Target, a PCI domain-containing protein from Bacillales: METEELYQYVSSMITSSTHRPKYMSISTVKVADLLGVPLSDVENGLNELIADGRLTTTKLDQPPYKEVFMLQ

Starting antibody Fv: VH: QVQLVQSGAEVKKPGASVKVSCKASGYNFDLDTFHWVRQAPGQGLEWMGRILIFLDKKKYAPRLQDRVTMTRDTSTSTVYMELSSLRSEDTAVYYCARDRIEEPEEDYWGQGTTVTVSS VL: DVVMTQSPLSLPVTLGQPASISCKSSQSLPEYIQKELFNWFQQRPGQSPRRLIYEASNRASGVPDRFSGSGSGTDFTLKISRVEAEDVGVYYCMQRYRAPITFGQGTRLEIK

Predicted starting complex, target first:
């Protein structure tokens, strides 16, 4: 799996969000299944995108208090 | 709201092919995953495969992968399932179902398409 | 393939009484994954299936609170606290952790 393919998919999910600011709760297990790749590939790819500054994470201050993904 | 409308019933002979369409109406069709599930008369549900629209990625049930093809046409918001080399045991109702990671609480199924394979 | 085995396959119930359906998977799913990818479906007579429970225990939109799901590992349960006439139909469990996605055989719920 290429990290750019992962980025394009995740970016499109975040962009489709109705939240303001835009964010998305992302299940790495479901993404790995849909992309047909090992879970570790999705986890490593998301970490790379965060390290590169293309994604960021935040923790919601309302229930369910989840860590979510946003675009930089 | 999301609505899935499938093509009409088909009667086919053994050895033929059938192509069932599923037209989606709704916001963000490109982020959907579509599953095809069939149900033979009086039987349970059998998963046939899925297509992730955004990336055109497909996964088919191994029992069917030699005979099934799933495609999409994003310009018409339509997904297709084609089953070739039909046999009498392929007689079933064929359903499309929409799946979206960020909306696990929402569930949308087409009305079903009856395919009858008889000699 | 992961085989999902339901019991009972036929479930006659008196209106207003509770009902319980068991689903067992042929493979132990890792705990951190299993609930996320386990679902229950209902198919009323003459209708398409609909999701009742996602992530093993969460009710889908529009599902009455008399439906509840539980379980982990290989054992999952769907409960209806008080059966109503509209609950007649066939109930399927489903796993999607390992392709191919597989359903249980179905449990036919009928009012006696």
């Amino acid at each position: 799996m290429e990290t750019e393919e992962l980025y394009q998919y995740v970016s499109s999910m975040i962009t489709s969000s109705t939240h303001r600011p835009k964010y998305m709760s992302i299940s790495t297990v479901k993404v790995a299944d849909l992309l047909g790749v090992p879970l570790s590939d999705v986890e490593n790819g998301l970490n790379e995108l965060i390290a590169d500054g293309r994604l960021t994470t935040t923790k919601l201050d309302q229930p369910p208090y989840k860590e979510v993904f946003m675009l930089q | 709201q999301v609505q899935l409308v499938q093509s009409g019933a088909e009667v086919k002979k053994p050895g033929a092919s059938v192509k069932v369409s599923c037209k989606a109406s709704g916001y963000n069709f490109d982020l959907d995953t579509f599953h095809w599930v069939r149900q033979a008369p009086g039987q349970g549900l059998e998963w046939m495969g899925r297509i992730l629209i955004f990336l055109d990625k497909k996964k088919y049930a191994p029992r069917l992968q030699d005979r099934v093809t799933m495609t999409r046409d994003t310009s018409t918001s339509t997904v297709y399932m084609e089953l070739s080399s039909l046999r009498s045991e392929d007689t079933a109702v064929y359903y499309c179902a929409r799946d979206r990671i960020e909306e696990p609480e929402e569930d949308y199924w087409g009305q079903g398409t009856t395919v009858t394979v008889s000699s | 393939d992961v085989v999902m085995t339901q019991s009972p396959l036929s479930l006659p119930v008196t209106l207003g009484q509770p009902a319980s359906i068991s689903c067992k998977s042929s493979q132990s799913l890792p705990e951190y994954i299993q609930k996320e990818l386990f679902n229950w479906f209902q198919q009323r007579p003459g209708q398409s299936p609909r999701r009742l429970i996602y992530e093993a225990s969460n009710r889908a939109s529009g599902v009455p609170d008399r439906f509840s799901g539980s379980g982990s590992g290989t054992d999952f349960t769907l409960k209806i606290s008080r059966v109503e006439a509209e609950d007649v139909g066939v109930y399927y469990c489903m796993q999607r952790y390992r392709a191919p996605i597989t359903f249980g055989q179905g449990t036919r719920l009928e009012i006696k």

The site was mostly helical. Heavy-chain loops lay against target E5, Q8, Y9 and S12 and reached across to K30, V31, L34 and L35, while the light chain met S27, V29 and K30. Residues are numbered sequentially along each chain. All structures and outcomes here were computed, and none was measured.

## Design 1: light-chain I33V

Light-chain I33, in CDR-L1, rested against target V29. Shortening it to valine was predicted to be neutral, so the starting design remained the parent. The valine only grazed V29, suggesting that close packing here contributed little.

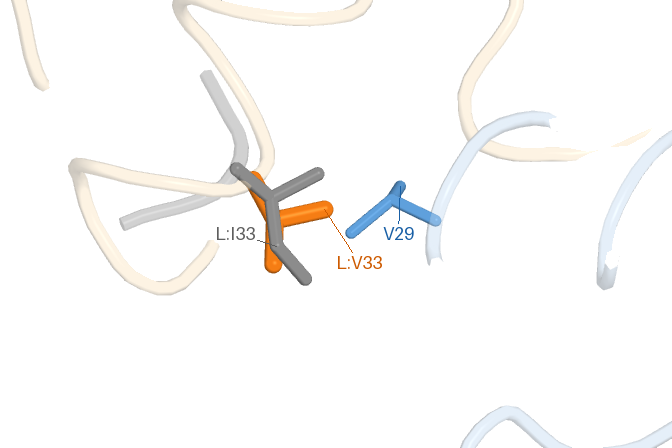
Light-chain I33V beside target V29, with the old side chain gray, the new one orange and the target blue. Dashes in these pictures mark polar contacts in a single prediction; the discussion ignores those that don't recur across predictions.

## Design 2: heavy-chain F54L

Heavy-chain F54, in CDR-H2, lay across target Q8, Y9 and S12. The leucine variant was predicted to bind more tightly and became the parent. L54 kept Q8 and Y9 but gave up S12, while heavy-chain L55 gained target Q8 and light-chain Y32 reached target V29. A smaller hydrophobic side chain may have let the loop settle against the helix.

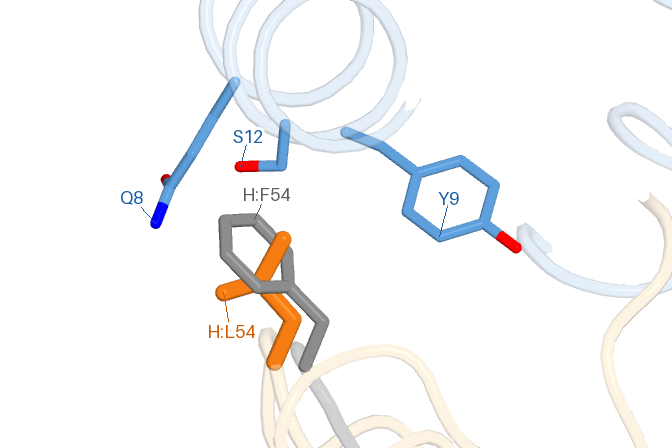
Heavy-chain F54L with target Q8, Y9 and S12.

## Design 3: heavy-chain D107F, light-chain I101L

Neither heavy-chain D107 (CDR-H3) nor light-chain I101 (CDR-L3) touched the target consistently. Together the mutations were predicted to be beneficial, and both were carried forward.

The new residues made no steady contact either. Elsewhere, the light-chain A99 backbone gained a hydrogen bond to target D33 and heavy-chain L55 met target E5, but target K30 lost its salt bridge to light-chain E55 and sat near the like charge of light-chain R96. These mixed changes did not explain the gain, which may have been indirect.

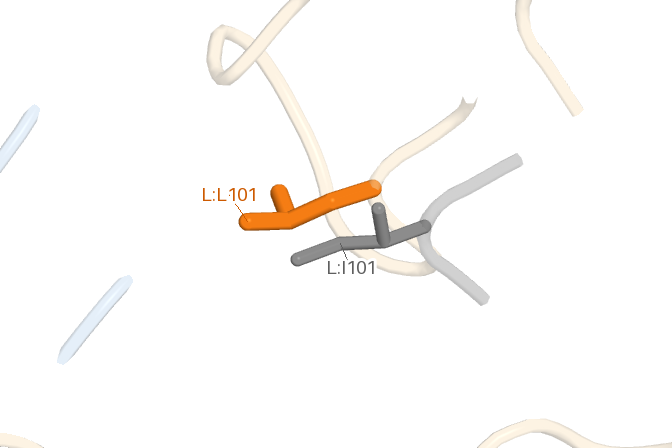
Light-chain I101L, with no target residue near enough to draw.

## Design 4: heavy-chain L52N, light-chain E36S

Heavy-chain L52 contacted target Y9 and L34, and light-chain E36 hydrogen-bonded to target S27. This design was predicted to bind much more weakly and was dropped. N52 kept only L34, S36 lost its hold on the target, and the antibody shifted position. Lost hydrophobic packing, the missing hydrogen bond or both could have been responsible.

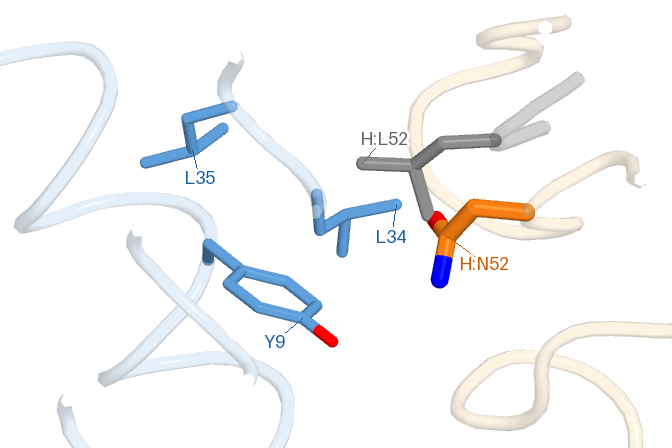
Heavy-chain L52N with target Y9, L34 and L35.

## Design 5: light-chain R98E

Light-chain R98, in CDR-L3, only brushed target D33. Reversing its charge left predicted binding about the same, and the parent stayed. E98 was just as marginal a contact, so side-chain charge here probably mattered little.

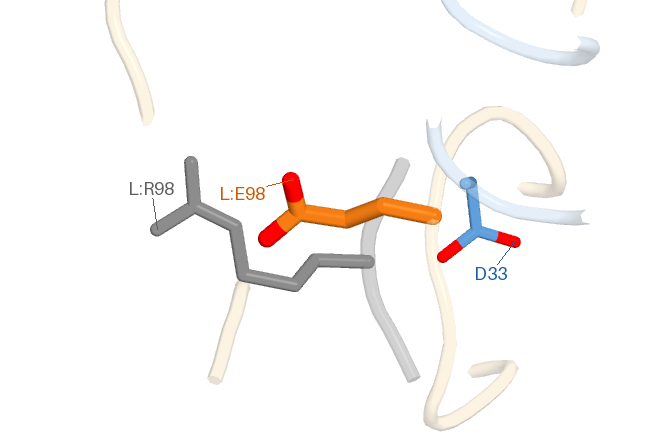
Light-chain R98E with target D33.

## Design 6: heavy-chain L55Y and I101M

Heavy-chain L55 lay against target E5 and Q8, and heavy-chain I101, in CDR-H3, against target K30 and V31. The pair was predicted to be strongly deleterious and was discarded. The antibody could not be placed reliably, leaving its contacts unknown. The bulky tyrosine or the longer, flexible methionine may have fitted poorly.

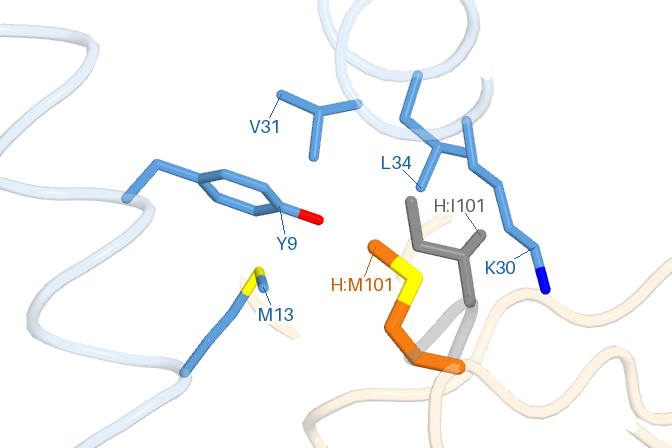
Heavy-chain I101M with target Y9, M13, K30, V31 and L34.

## Design 7: heavy-chain D99E and I101L

In CDR-H3, D99 had no lasting target contact, while I101 touched target K30 and V31. The mutations were predicted to be neutral together and were not kept. L101 added target M13 and L34, but heavy-chain L52 lost L34 and light-chain A99 lost its hydrogen bond to target D33. The gains and losses may have cancelled.

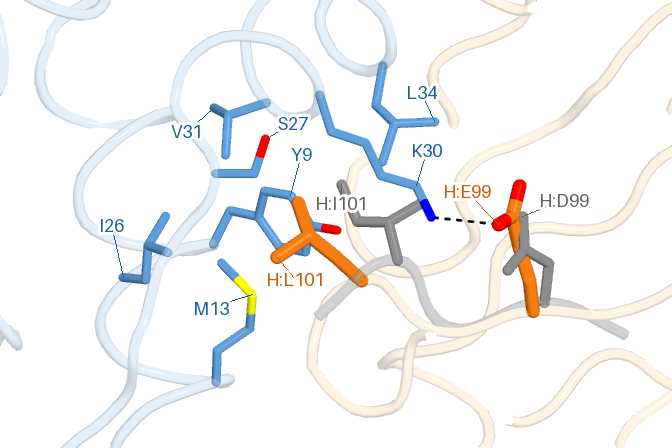
Heavy-chain I101L and D99E with nearby target residues, including M13, K30, V31 and L34.

## Design 8: heavy-chain L52I and L54E

Heavy-chain L52 touched target Y9 and L34, and its neighbor L54 touched target Q8 and Y9. Predicted binding fell sharply, and the parent was retained. No dependable binding arrangement emerged. Placing a carboxylate against Y9 was plausibly costly, although the altered branching at position 52 could also have contributed.

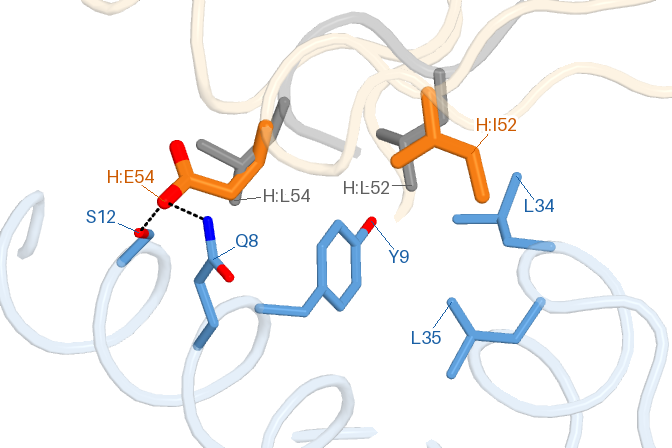
Heavy-chain L54E and L52I with target Q8, Y9, S12, L34 and L35.

## Design 9: heavy-chain I101Y, light-chain I33M

Heavy-chain I101 sat against target K30 and V31, and light-chain I33 against target V29. The variant was predicted to bind far more weakly and was set aside.

M33 kept V29. Y101 spread over target M13, M24, I26, S27 and K30 and hydrogen-bonded to the S25 and S27 backbone, but left V31. Heavy-chain R50 and L52 also stopped packing against target L34. The large ring may have won its new contacts at the expense of more useful ones, though the methionine's share was not isolated.

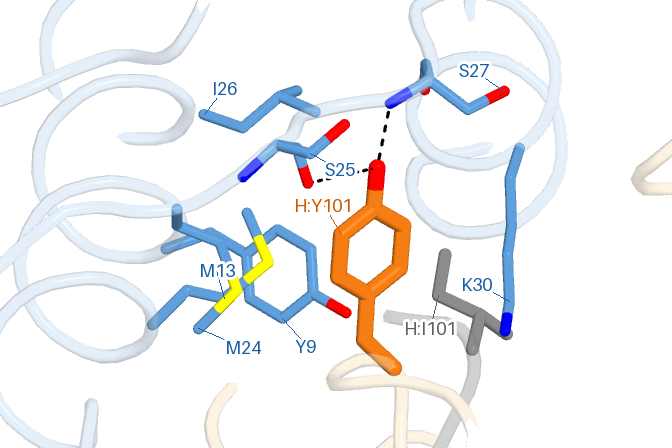
Heavy-chain I101Y with target residues including M13, M24, S25, S27 and K30.

## Design 10: heavy-chain L55S, light-chain A99Y

Heavy-chain L55 contacted target E5 and Q8, while the light-chain A99 backbone hydrogen-bonded to target D33. The combination was predicted to be highly deleterious and was not adopted. The complex was too uncertain to assign contacts. Serine may have removed useful packing, or tyrosine may have crowded the approach to D33.

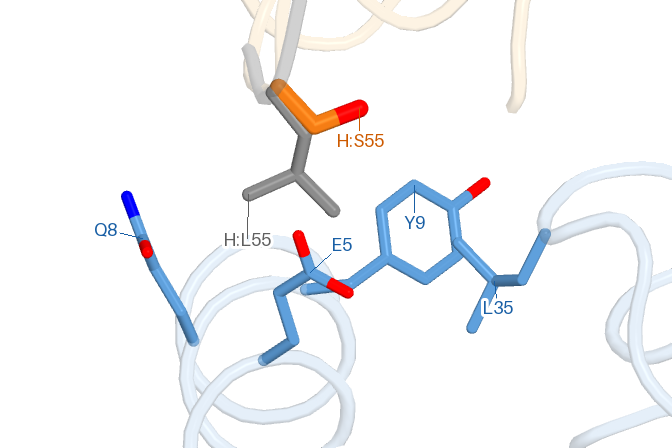
Heavy-chain L55S, overlaid on the parent's pose, with target E5, Q8, Y9 and L35.

## Design 11: heavy-chain L55N and I101D

Heavy-chain L55 presented nonpolar surface to target E5 and Q8, as heavy-chain I101 did to target K30 and V31. Much weaker binding was predicted, and the parent stood. With no trustworthy placement, the cause could only be inferred: burying polar groups may have cost more than any attraction between aspartate and K30 repaid.

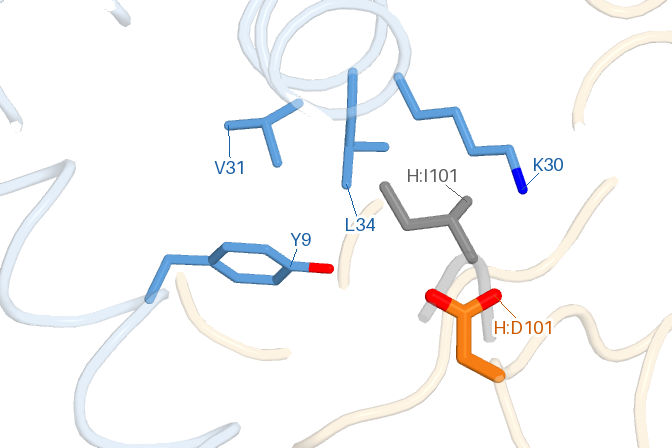
Heavy-chain I101D, overlaid on the parent's pose, with target Y9, K30, V31 and L34.

## Design 12: heavy-chain D30N

Heavy-chain D30, in CDR-H1, made no persistent target contact. Its amide counterpart was predicted to bind more weakly and was rejected. N30 also lacked steady contact, and heavy-chain L52 lost target L34. The contacts left the cause unclear.

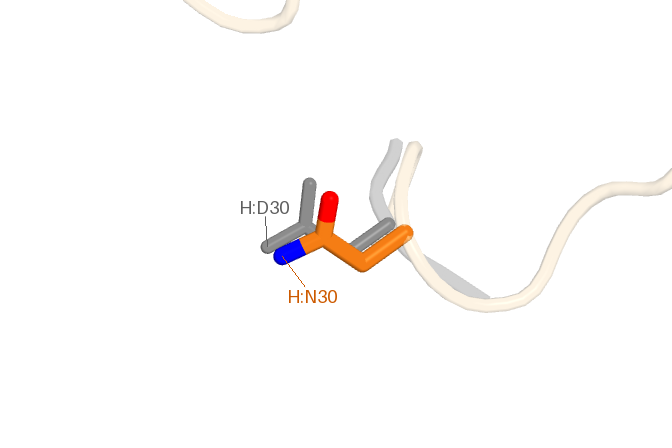
Heavy-chain D30N, with no target residue close enough to show.

## Design 13: heavy-chain L55Q and E102S

Heavy-chain L55 touched target E5 and Q8, and heavy-chain E102 lay against target M13 and M24. These mutations were predicted to be severely deleterious, and neither was kept. No reliable binding geometry was found. Glutamine's polarity or serine's short reach toward the methionines may have weakened packing.

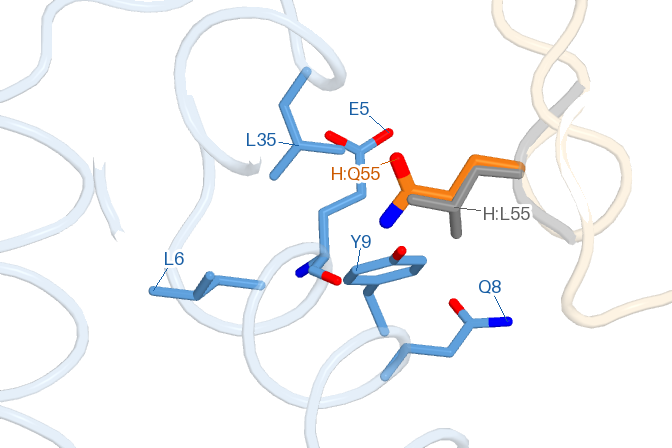
Heavy-chain L55Q, overlaid on the parent's pose, with target E5, L6, Q8, Y9 and L35.

## Design 14: heavy-chain T33I, light-chain P100S

Heavy-chain T33, in CDR-H1, touched target L34, while light-chain P100, in CDR-L3, had no stable contact. The design was predicted to bind more tightly and became the parent.

Heavy-chain I33 still met L34, and S100 made no steady contact. Heavy-chain R50 traded its interactions with target D33 for a hydrogen bond to the L34 backbone. Heavy-chain L55 gained target Y9, and heavy-chain E103 formed a salt bridge with target K66. Isoleucine plausibly suited the nonpolar L34 better, but removing the proline may also have relaxed CDR-L3.

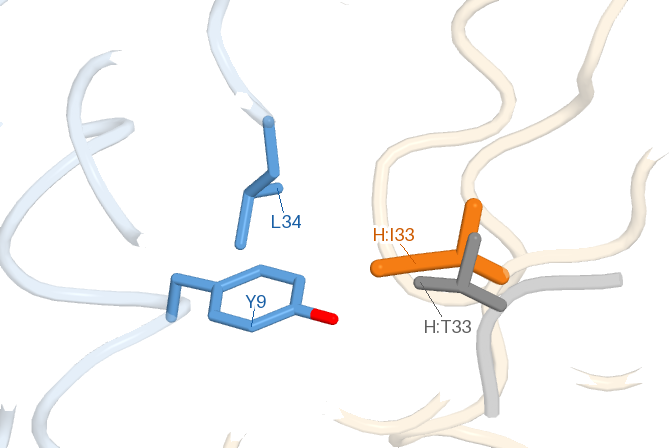
Heavy-chain T33I with target Y9 and L34.

## Design 15: heavy-chain L31V, light-chain R98I

Heavy-chain L31 contacted target S12 and M13 and hydrogen-bonded through its backbone to Y9. The light-chain R98 backbone bonded to target D33. The pair was predicted to be deleterious and was not carried forward. Both new residues kept those interactions and others appeared elsewhere, so the contacts did not account for the decline.

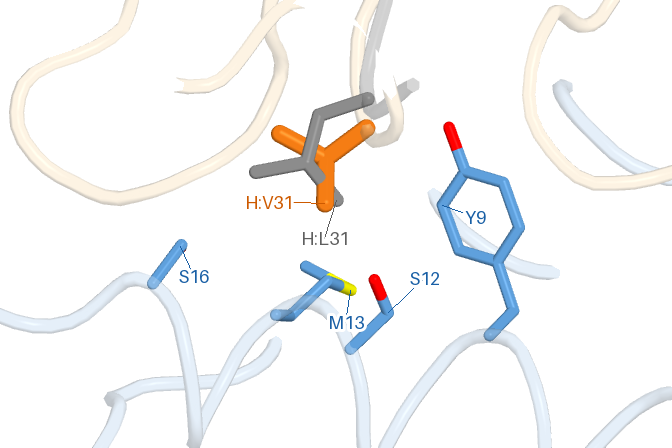
Heavy-chain L31V with target Y9, S12, M13 and S16.

## Final design

Design 14 was the best overall and was predicted to bind far more tightly than the start. It carried heavy-chain T33I, F54L and D107F with light-chain P100S and I101L.

Final sequence: VH: QVQLVQSGAEVKKPGASVKVSCKASGYNFDLDIFHWVRQAPGQGLEWMGRILILLDKKKYAPRLQDRVTMTRDTSTSTVYMELSSLRSEDTAVYYCARDRIEEPEEFYWGQGTTVTVSS VL: DVVMTQSPLSLPVTLGQPASISCKSSQSLPEYIQKELFNWFQQRPGQSPRRLIYEASNRASGVPDRFSGSGSGTDFTLKISRVEAEDVGVYYCMQRYRASLTFGQGTRLEIK

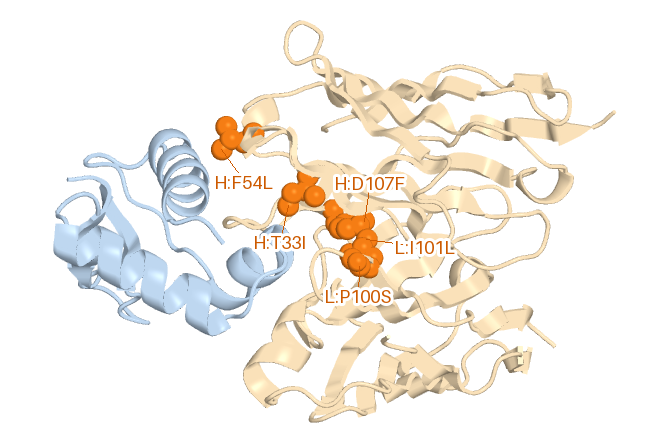
The final complex, with the target pale blue, the antibody pale orange and side chains that differ from the start as orange spheres.

## What the target wants

The predictions favored medium-sized aliphatic side chains on the target helices: heavy-chain L54 and L55 at target Q8 and Y9, heavy-chain I33 and L52 at target L34, and heavy-chain I101, or perhaps leucine, at target K30 and V31. Of these choices, only L54 was tested alone.

Polar contacts surrounded this core. Target K30 paired with heavy-chain E105 and light-chain E55, target E5 with heavy-chain K57, and target K66 with heavy-chain E103. Light-chain E36 bonded to target S27, and the CDR-L3 backbone held target D33.

The predictions disfavored designs with polar residues at heavy-chain 52, 54, 55 or 101, or aromatic rings at 54, 55 or 101, although most of that evidence came from paired mutations. They also favored keeping heavy-chain D30 despite its lack of direct contact, and did not reliably reward extra contacts.